# Shaping an antibody to a Nakamurella DUF3263 protein

A tyrosine sits just past the end of a helix in our target, a DUF3263 domain-containing protein from Nakamurella (the sequence may cover only one domain). An arginine precedes it, and the mostly helical site around them mixes glutamates with hydrophobic side chains. Our binder is an antibody Fv. The structures here are modeled, so read every effect on binding as a prediction rather than a measurement.

Target: MSTTQHRSIRDRMAARRAQQQHRQSLEQELASFATPAERLELELILSRYPDEKTAEVRDILSRQQVQAA

Starting design: VH: QVQLVQSGAEVKKPGSSVKVSCKASGGNFSQEAISWVRQAPGQGLEWMGGIFIIRGYTNYAQKFQGRVTITADESTSTAYMELSSLRSEDTAVYYCARLKLELDLVRKRITNAIDIWGQGTTVTVSS VL: QSALTQPASVSASPGQSITISCTGTSSDIGRRNYVSWYQQHPGKAPKLLIFDVSDLPSGVSHRFSGSKSGNTASLTISGLQAEDEADYYCASRASDARWVFGTGTKVTVL

This is the structural model for those sequences.
Amino acid sequence: MSTTQHRSIRDRMAARRAQQQHRQSLEQELASFATPAERLELELILSRYPDEKTAEVRDILSRQQVQAA
Amino acid sequence: QVQLVQSGAEVKKPGSSVKVSCKASGGNFSQEAISWVRQAPGQGLEWMGGIFIIRGYTNYAQKFQGRVTITADESTSTAYMELSSLRSEDTAVYYCARLKLELDLVRKRITNAIDIWGQGTTVTVSS
Amino acid sequence: QSALTQPASVSASPGQSITISCTGTSSDIGRRNYVSWYQQHPGKAPKLLIFDVSDLPSGVSHRFSGSKSGNTASLTISGLQAEDEADYYCASRASDARWVFGTGTKVTVL
């Protein structure tokens, strides 16, 4: 079943690439919320969700604040 | 589904104030954001400002800064817009509307739209 | 903050397609993807047709579609019907967390 094994490897590589592109797109979108008013809106959005579900978003925002400081 | 019902029409004299109410139902009011938009006769839509209920945080259009006050009462699920120092050019229909501002965790995107509108409140300012 | 620029009016016959433009700046359209379109019949509140440039709310006909290129967003109405006769407004979430509406377009079905 060599063909099936090759498809599985390609599928996993494609999934990793897609996840990286989604992360990069999310980083760019979050960076566009640059003003204090826009940052407050993000905080209000995040407050609607459990911390576990928003860890990636909070991580990105934290790193962006450090770089801007 | 959120529904927004506004107070009735008002006739005001120049220099007075008007306070329009917007009662929400069918959602979690404390987690909503409410925008106010007006439309003068024969004219387009004009954003006035909005409020994020949970923090009472307001943001106003520069044109209305100093004249508009947007508030909310969580106990009655009602938002308010007060416009002071009225002039004849403030004659308009005043709408409240929900700002849908959400995180789509699957698509990893922010959704941003004024989506649900009240029926409007006609305010006439005449001498 | 200036209103987004739309044509004052557009006309077409039933079954035809029309496109309404909405032009702003990089700070209100070009930089971000928060463009909405609204339909308003006389005496009625606006109704959301399109959000986030091209997304349709549940219950809105797929005859409506949206796109953006540079500082210009576009609404396309395909298969024009009599009930599409209304005013249409674009709106954007500007970079300073404010909303800006377009000047409005009256669509007439001939």
């Amino acid at each position: 079943m060599s063909t099936t094994q090759h498809r599985s490897i390609r599928d996993r590589m494609a999934a990793r690439r897609a996840q990286q592109q989604h992360r990069q797109s999310l980083e760019q979108e979050l960076a566009s919320f640059a003003t204090p008013a826009e940052r407050l809106e993000l905080e209000l959005i995040l407050s609607r969700y459990p911390d576990e579900k928003t860890a990636e978003v909070r991580d990105i925002l934290s790193r962006q604040q450090v770089q801007a400081a | 589904q959120v529904q927004l019902v506004q107070s009735g029409a008002e006739v005001k004299k120049p220099g007075s104030s008007v306070k329009v109410s917007c009662k929400a139902s069918g959602g979690n009011f404390s987690q909503e954001a409410i925008s106010w938009v007006r439309q003068a006769p024969g004219q387009g839509l004009e954003w006035m400002g909005g409020i994020f209920i949970i923090r009472g945080y307001t943001n106003y259009a520069q044109k209305f800064q100093g004249r508009v006050t947007i508030t909310a009462d969580e106990s009655t699920s009602t938002a308010y817009m007060e416009l002071s120092s009225l002039r004849s050019e403030d004659t308009a229909v005043y709408y409240c509307a929900r700002l849908k501002l959400e995180l789509d965790l699957v698509r990893k995107r922010i959704t941003n739209a004024i989506d649900i509108w009240g029926q409007g409140t006609t305010v006439t300012v005449s001498s | 903050q200036s209103a987004l620029t739309q044509p004052a009016s557009v006309s077409a016959s039933p079954g035809q397609s029309i496109t309404i433009s909405c032009t702003g700046t990089s700070s209100d359209i070009g930089r971000r993807n928060y463009v909405s379109w609204y339909q308003q019949h006389p005496g009625k509140a606006p109704k959301l047709l399109i959000f986030d440039v091209s997304d349709l709310p549940s219950g809105v006909s797929h005859r409506f579609s949206g796109s953006k290129s540079g500082n210009t967003a576009s609404l396309t109405i395909s298969g024009l019907q009599a009930e599409d006769e209304a005013d249409y407004y674009c709106a954007s979430r500007a970079s300073d967390a404010r909303w800006v509406f377009g000047t409005g377009t009256k669509v007439t079905v001939l």

H: and L: mark the antibody's heavy and light chains, each numbered sequentially, and residues without a prefix belong to the target. Every candidate is built on the running best and compared with it.

1. H:I110K changes a CDR-H3 isoleucine that rests against E29 and F33 and hydrogen-bonds to E29 through its backbone. Here's what it does to this binder: it lowers predicted affinity. No reliable pose emerges, but a charged lysine is plausibly a poor partner for the F33 ring, even with a glutamate nearby.

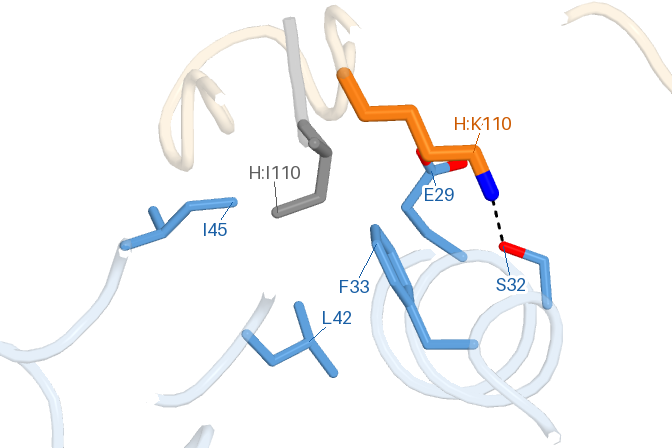
H:I110K near E29, F33 and I45, with the old side chain in gray, the new one in orange and target residues in blue. These views use one predicted model apiece and draw its polar contacts as dashes; a bond that most other predictions lack is treated as absent in the text.

2. H:Y57D/H:I110V/L:A97Y alters a CDR-H2 tyrosine lying on L40, the same isoleucine, and a CDR-L3 alanine that grazes A37, E38 and E41. Carrying these changes, the binder is predicted to attach less firmly. Its placement is uncertain, and no single change can be blamed, though aspartate seems ill-suited to covering a leucine.

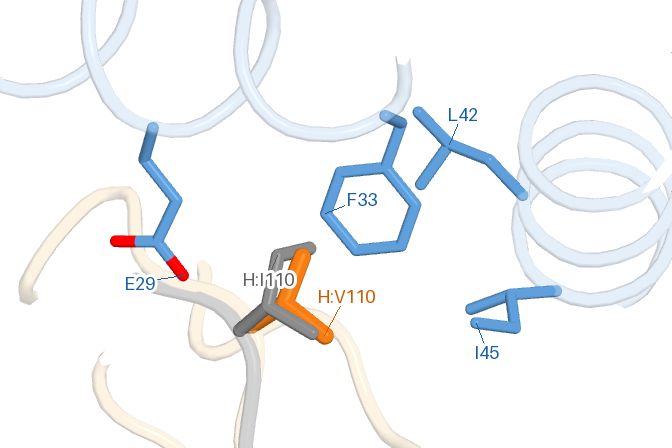
H:I110V with E29, F33, L42 and I45.

3. H:R55Y replaces a CDR-H2 arginine that leans on L44. Binding is expected to increase relative to the running best. The tyrosine spreads across L40, E43 and L44, while H:F52 shifts from L44 to L40 and H:Q31 gains a hydrogen bond to the S47 backbone. A broad ring probably covers these leucines better than a charged chain. The change is kept.

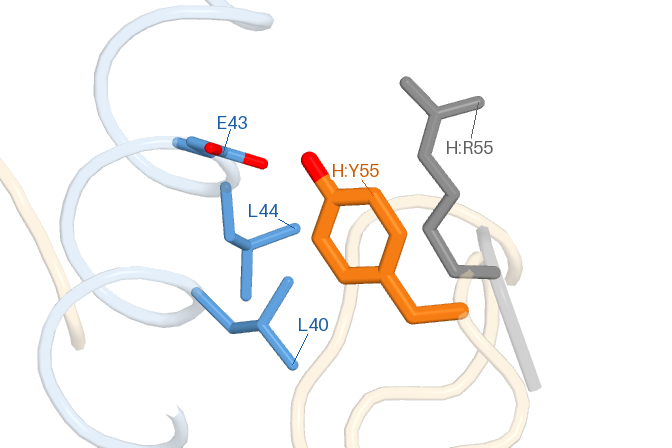
H:R55Y with L40, E43 and L44.

4. H:E102Y/H:R109F/H:I110V changes three CDR-H3 residues: H:E102 brushes I45, R48 and Y49, H:R109 brushes E29, and H:I110 contacts E29, F33 and I45. Together they lower predicted affinity sharply. Neither new ring finds more than a glancing contact, and valine falls short of I45. H:Y55 also leaves L40, and H:Q31 loses its bond to S47. Thinner packing may contribute, but the changes can't be separated.

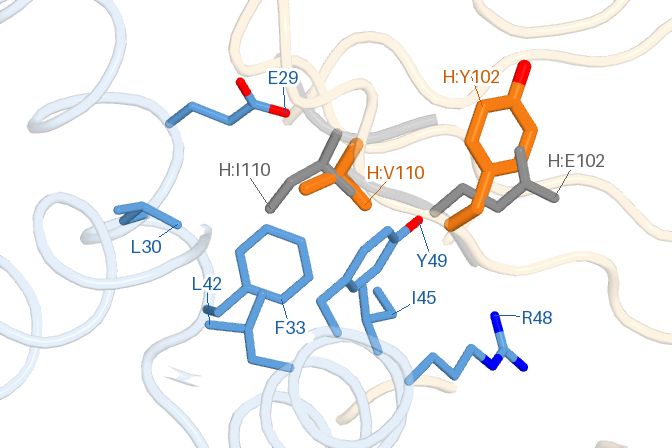
H:I110V and H:E102Y with E29, F33, I45, R48 and Y49.

5. H:L99F/H:L103D/L:D96F involves H:L99, at the edge of E41; H:L103, which lies against Y49 and V57 with a backbone bond to Y49; and L:D96, which hydrogen-bonds to T35 and E38. This binder should attach far less firmly, according to the prediction. There is no trustworthy pose to inspect. Putting charge on a hydrophobic patch and removing a polar partner of T35 are both possible causes.

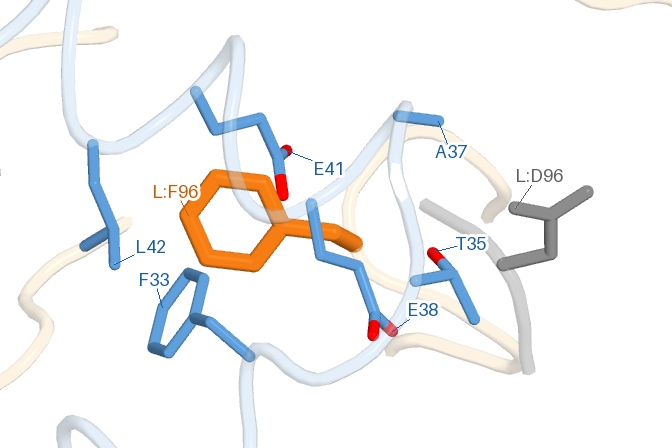
L:D96F, laid onto the earlier design's pose, near T35, A37 and E38.

6. In H:I54V/H:Y57R/H:L99M, the original H:I54 and H:L99 only skim L44 and E41 respectively, while H:Y57 covers A37 and L40. Binding is expected to decrease. Valine still skims L44, methionine has no lasting contact, and arginine reaches only A37. H:F52 also loses L40, so uncovering that leucine may be part of the cost.

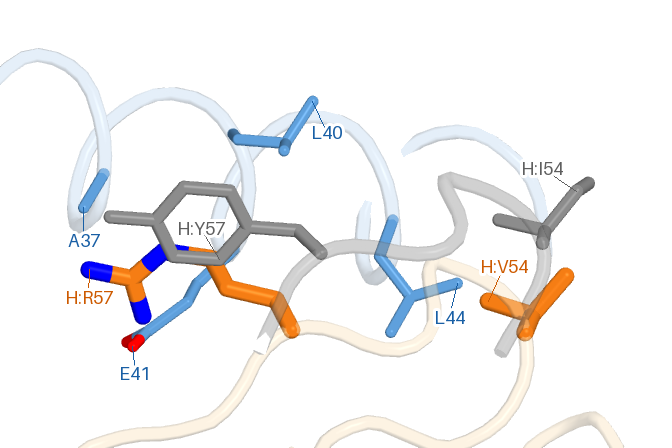
H:Y57R and H:I54V with A37, L40, E41 and L44.

7. H:L101K/H:R109I/L:D96V revisits H:R109 near E29 and L:D96 on T35 and E38, and changes H:L101, which nestles against E41 and I45 with a backbone bond to R48. Predicted affinity drops steeply. The model can't settle on a pose. Lysine beside I45 and the positive R48 is a reasonable suspect, though the other changes may share responsibility.

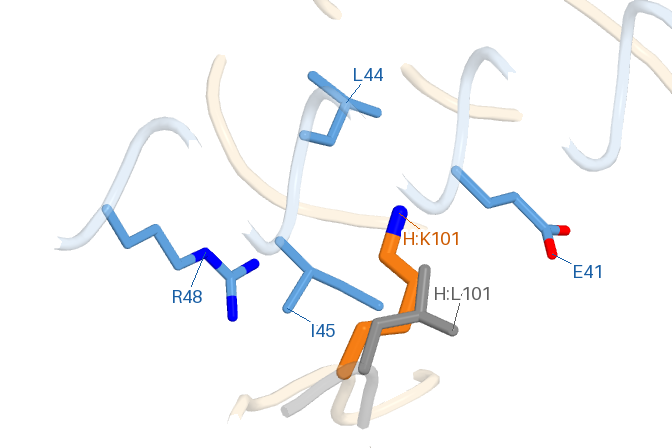
H:L101K with E41, L44, I45 and R48.

8. H:E102D shortens the glutamate that loosely borders I45, R48 and Y49. Carrying it, the binder is predicted to hold the target more firmly. Aspartate forms a salt bridge with R48 and both hydrogen-bonds to and presses against Y49, although H:L103 gives up its packing there. The charge is the same, so the shorter reach probably positions it better. This becomes the running best.

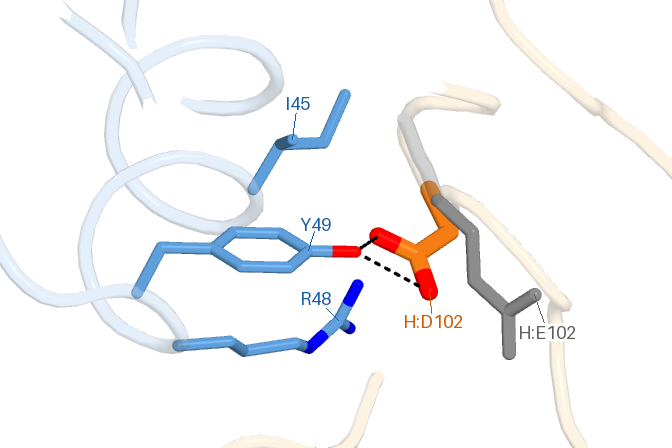
H:E102D with I45, R48 and Y49.

9. L:R31Y replaces a CDR-L1 arginine that bonds to the S32 backbone and forms a salt bridge with E38. Binding is expected to fall below the running best. Tyrosine merely grazes S32 and loses both interactions, suggesting that this acidic edge favors a long, positive side chain.

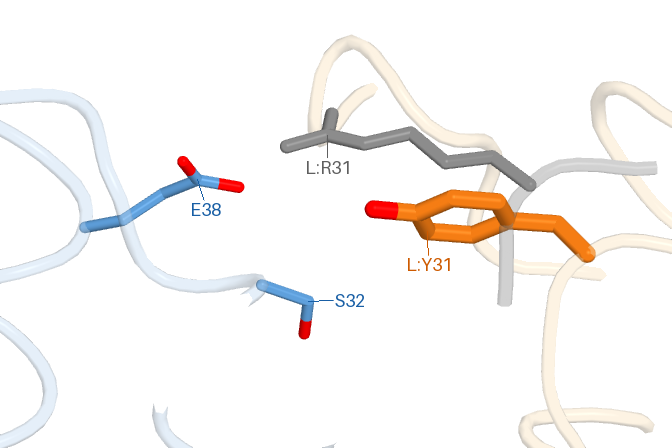
L:R31Y with S32 and E38.

10. L:S95R changes a CDR-L3 serine with no consistent target contact. It leaves predicted affinity about the same. Neighboring L:D96 picks up contacts with T35 and E38, but the arginine itself only skims E38. Being near an opposite charge is apparently not enough, and the serine stays.

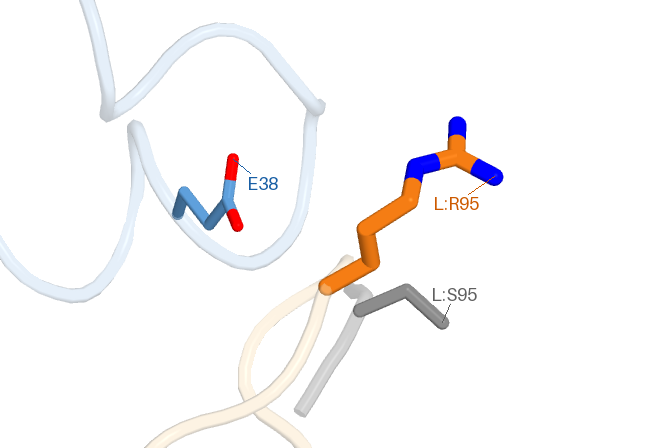
L:S95R with E38.

11. H:L101I swaps in an isomer of the leucine that contacts E41, I45 and R48. The binder is predicted to attach with roughly equal firmness. Isoleucine reproduces the packing and the backbone bond, though H:Q31 loses its own backbone bond to R48. Either hydrophobic shape seems to fit, and leucine remains.

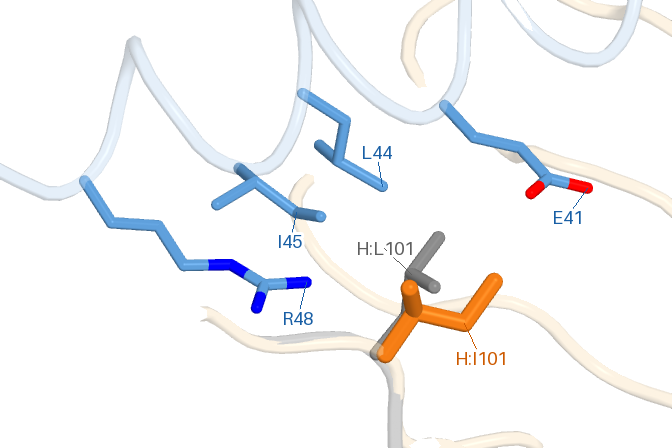
H:L101I with E41, L44, I45 and R48.

12. L:Y34H changes a CDR-L1 tyrosine that hydrogen-bonds to E29 and lies against E29 and F33. Binding is expected to decrease. Histidine keeps the bond but loses the packing, and the salt bridge from H:D102 to R48 disappears. New contacts elsewhere, including one from H:K108 to L26, evidently don't compensate.

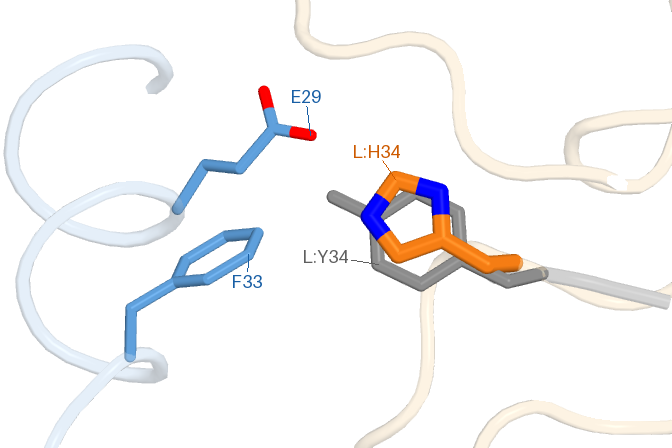
L:Y34H with E29 and F33.

13. L:Y34Q puts glutamine in place of that same tyrosine on E29 and F33. This lowers predicted affinity. Again the hydrogen bond survives while the packing and the R48 salt bridge go. Both substitutions suggest that the position needs tyrosine's large ring as well as a polar tip.

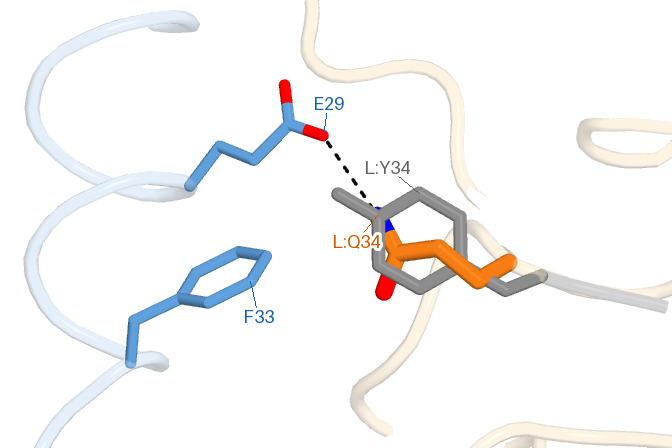
L:Y34Q with E29 and F33.

14. H:Q31D replaces a CDR-H1 glutamine that bonds to the S47 backbone, rests on R48 and bonds to it through its own backbone. The modeled binder attaches less firmly. Aspartate retains only a faint contact with R48. Despite its complementary charge, it is probably too short, and it cannot donate a hydrogen bond to a backbone carbonyl.

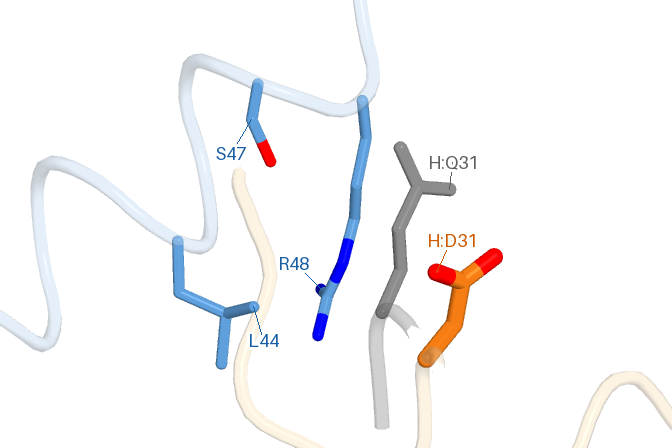
H:Q31D with L44, S47 and R48.

15. H:Q31K/H:F52I/H:K108R changes that glutamine on S47 and R48, the phenylalanine on L40 and E41, and a CDR-H3 lysine paired with E56. Binding is expected to increase. H:K31 keeps both hydrogen bonds and lies along L44 and S47, while H:I52 adds L44. H:R108 retains the salt bridge and bonds to Q19 and H22. Wider coverage likely helps, though no change can claim individual credit. All three carry forward.

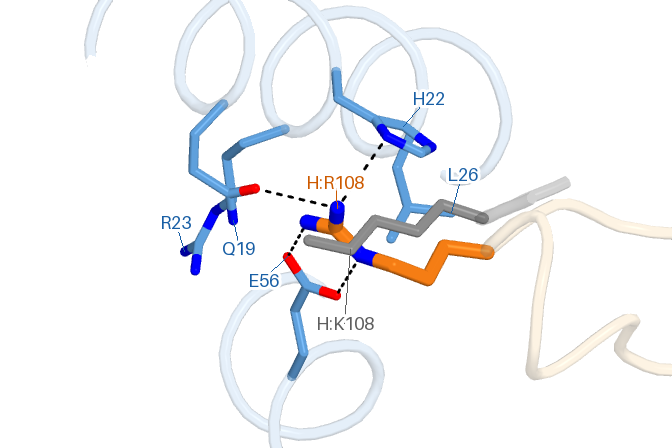
H:K108R with Q19, H22, R23, L26 and E56.

16. H:R109H changes an arginine at the fringe of L26 and E29. Predicted affinity is essentially unchanged. Histidine makes the same light contacts, so this side chain probably contributes little. The running best stands.

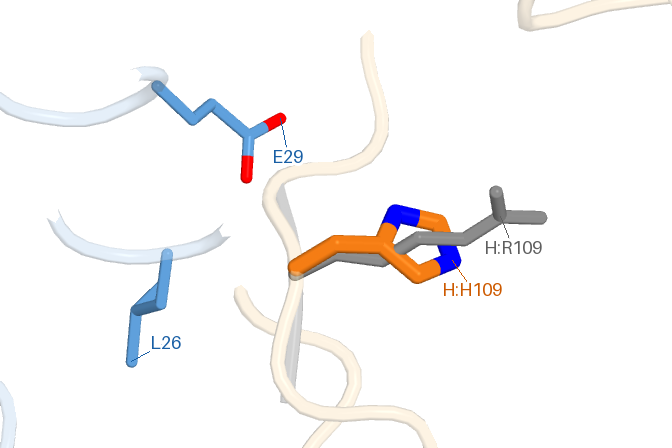
H:R109H with L26 and E29.

17. H:N112R lengthens a CDR-H3 asparagine that just reaches F33. The binder is predicted to attach far less firmly. Yet arginine settles against F33 and forms a salt bridge with E41. Meanwhile H:K31, H:I52 and H:Y55 lose packing on S47, L44 and E43 respectively. The added bulk may disturb the fit along that helix, although the contacts don't fully explain so large a drop.

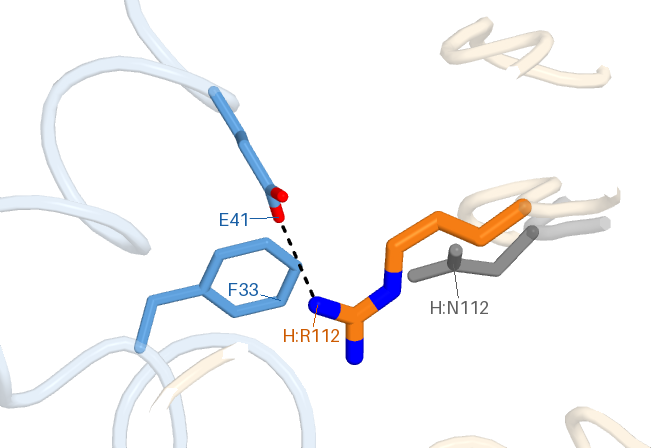
H:N112R with F33 and E41.

18. L:D96G removes the side chain that touches and hydrogen-bonds to T35. Binding is expected to stay about level with the running best. Glycine only skirts T35, A37 and E38, and L:R32 loses a bond to S32. The T35 interaction therefore looks dispensable, but with no gain, aspartate stays.

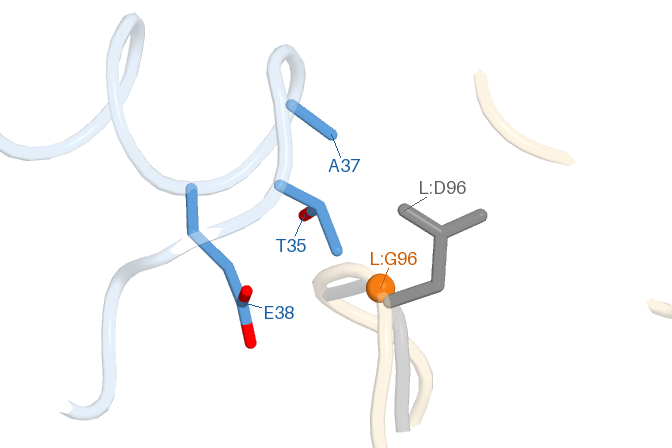
L:D96G with T35, A37 and E38.

The overall best is candidate 15, which carries H:Q31K/H:F52I/H:R55Y/H:E102D/H:K108R. It is predicted to bind far better than the starting design, with moderate confidence in the modeled interface.

Final design: VH: QVQLVQSGAEVKKPGSSVKVSCKASGGNFSKEAISWVRQAPGQGLEWMGGIIIIYGYTNYAQKFQGRVTITADESTSTAYMELSSLRSEDTAVYYCARLKLDLDLVRRRITNAIDIWGQGTTVTVSS VL: QSALTQPASVSASPGQSITISCTGTSSDIGRRNYVSWYQQHPGKAPKLLIFDVSDLPSGVSHRFSGSKSGNTASLTISGLQAEDEADYYCASRASDARWVFGTGTKVTVL

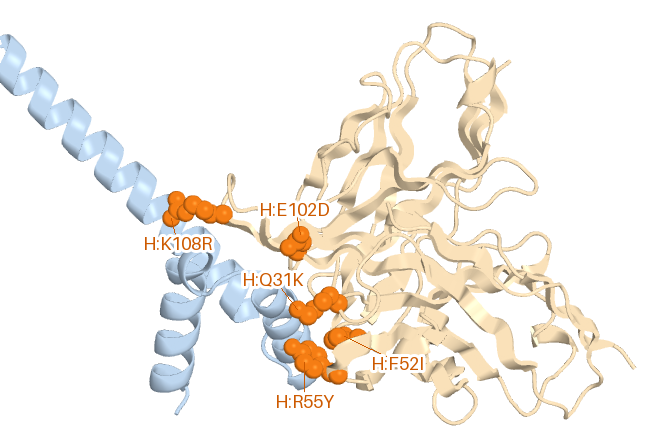
The final complex, with the target in pale blue, the binder in pale orange and side chains that differ from the start as orange spheres.

So what does this target want? The predictions favor hydrophobic cover over its exposed leucines and rings. H:I52, H:Y55 and H:Y57 cover the L40 and L44 patch, leucine or isoleucine at H:101 meets I45, and H:L103 lies on Y49 and V57. Around F33, the models prefer isoleucine to lysine at H:110, and tyrosine to smaller polar residues at L:34.

For polar contacts, they favor the right reach as well as the right charge: a short aspartate at H:102 for R48 and Y49, a long hydrogen-bond donor at H:31 for S47, and arginine at L:31 for E38. The best design also uses H:R108 for Q19, H22 and E56, L:R32 for E38, and L:R93 for E41. L:95, L:96 and H:109 each tolerate the one substitution tried alone there.

The predictions argue against putting charge on the hydrophobic contacts, keeping a hydrogen bond while sacrificing the ring behind it, or fitting a bulky arginine at H:112, even when it gains a salt bridge.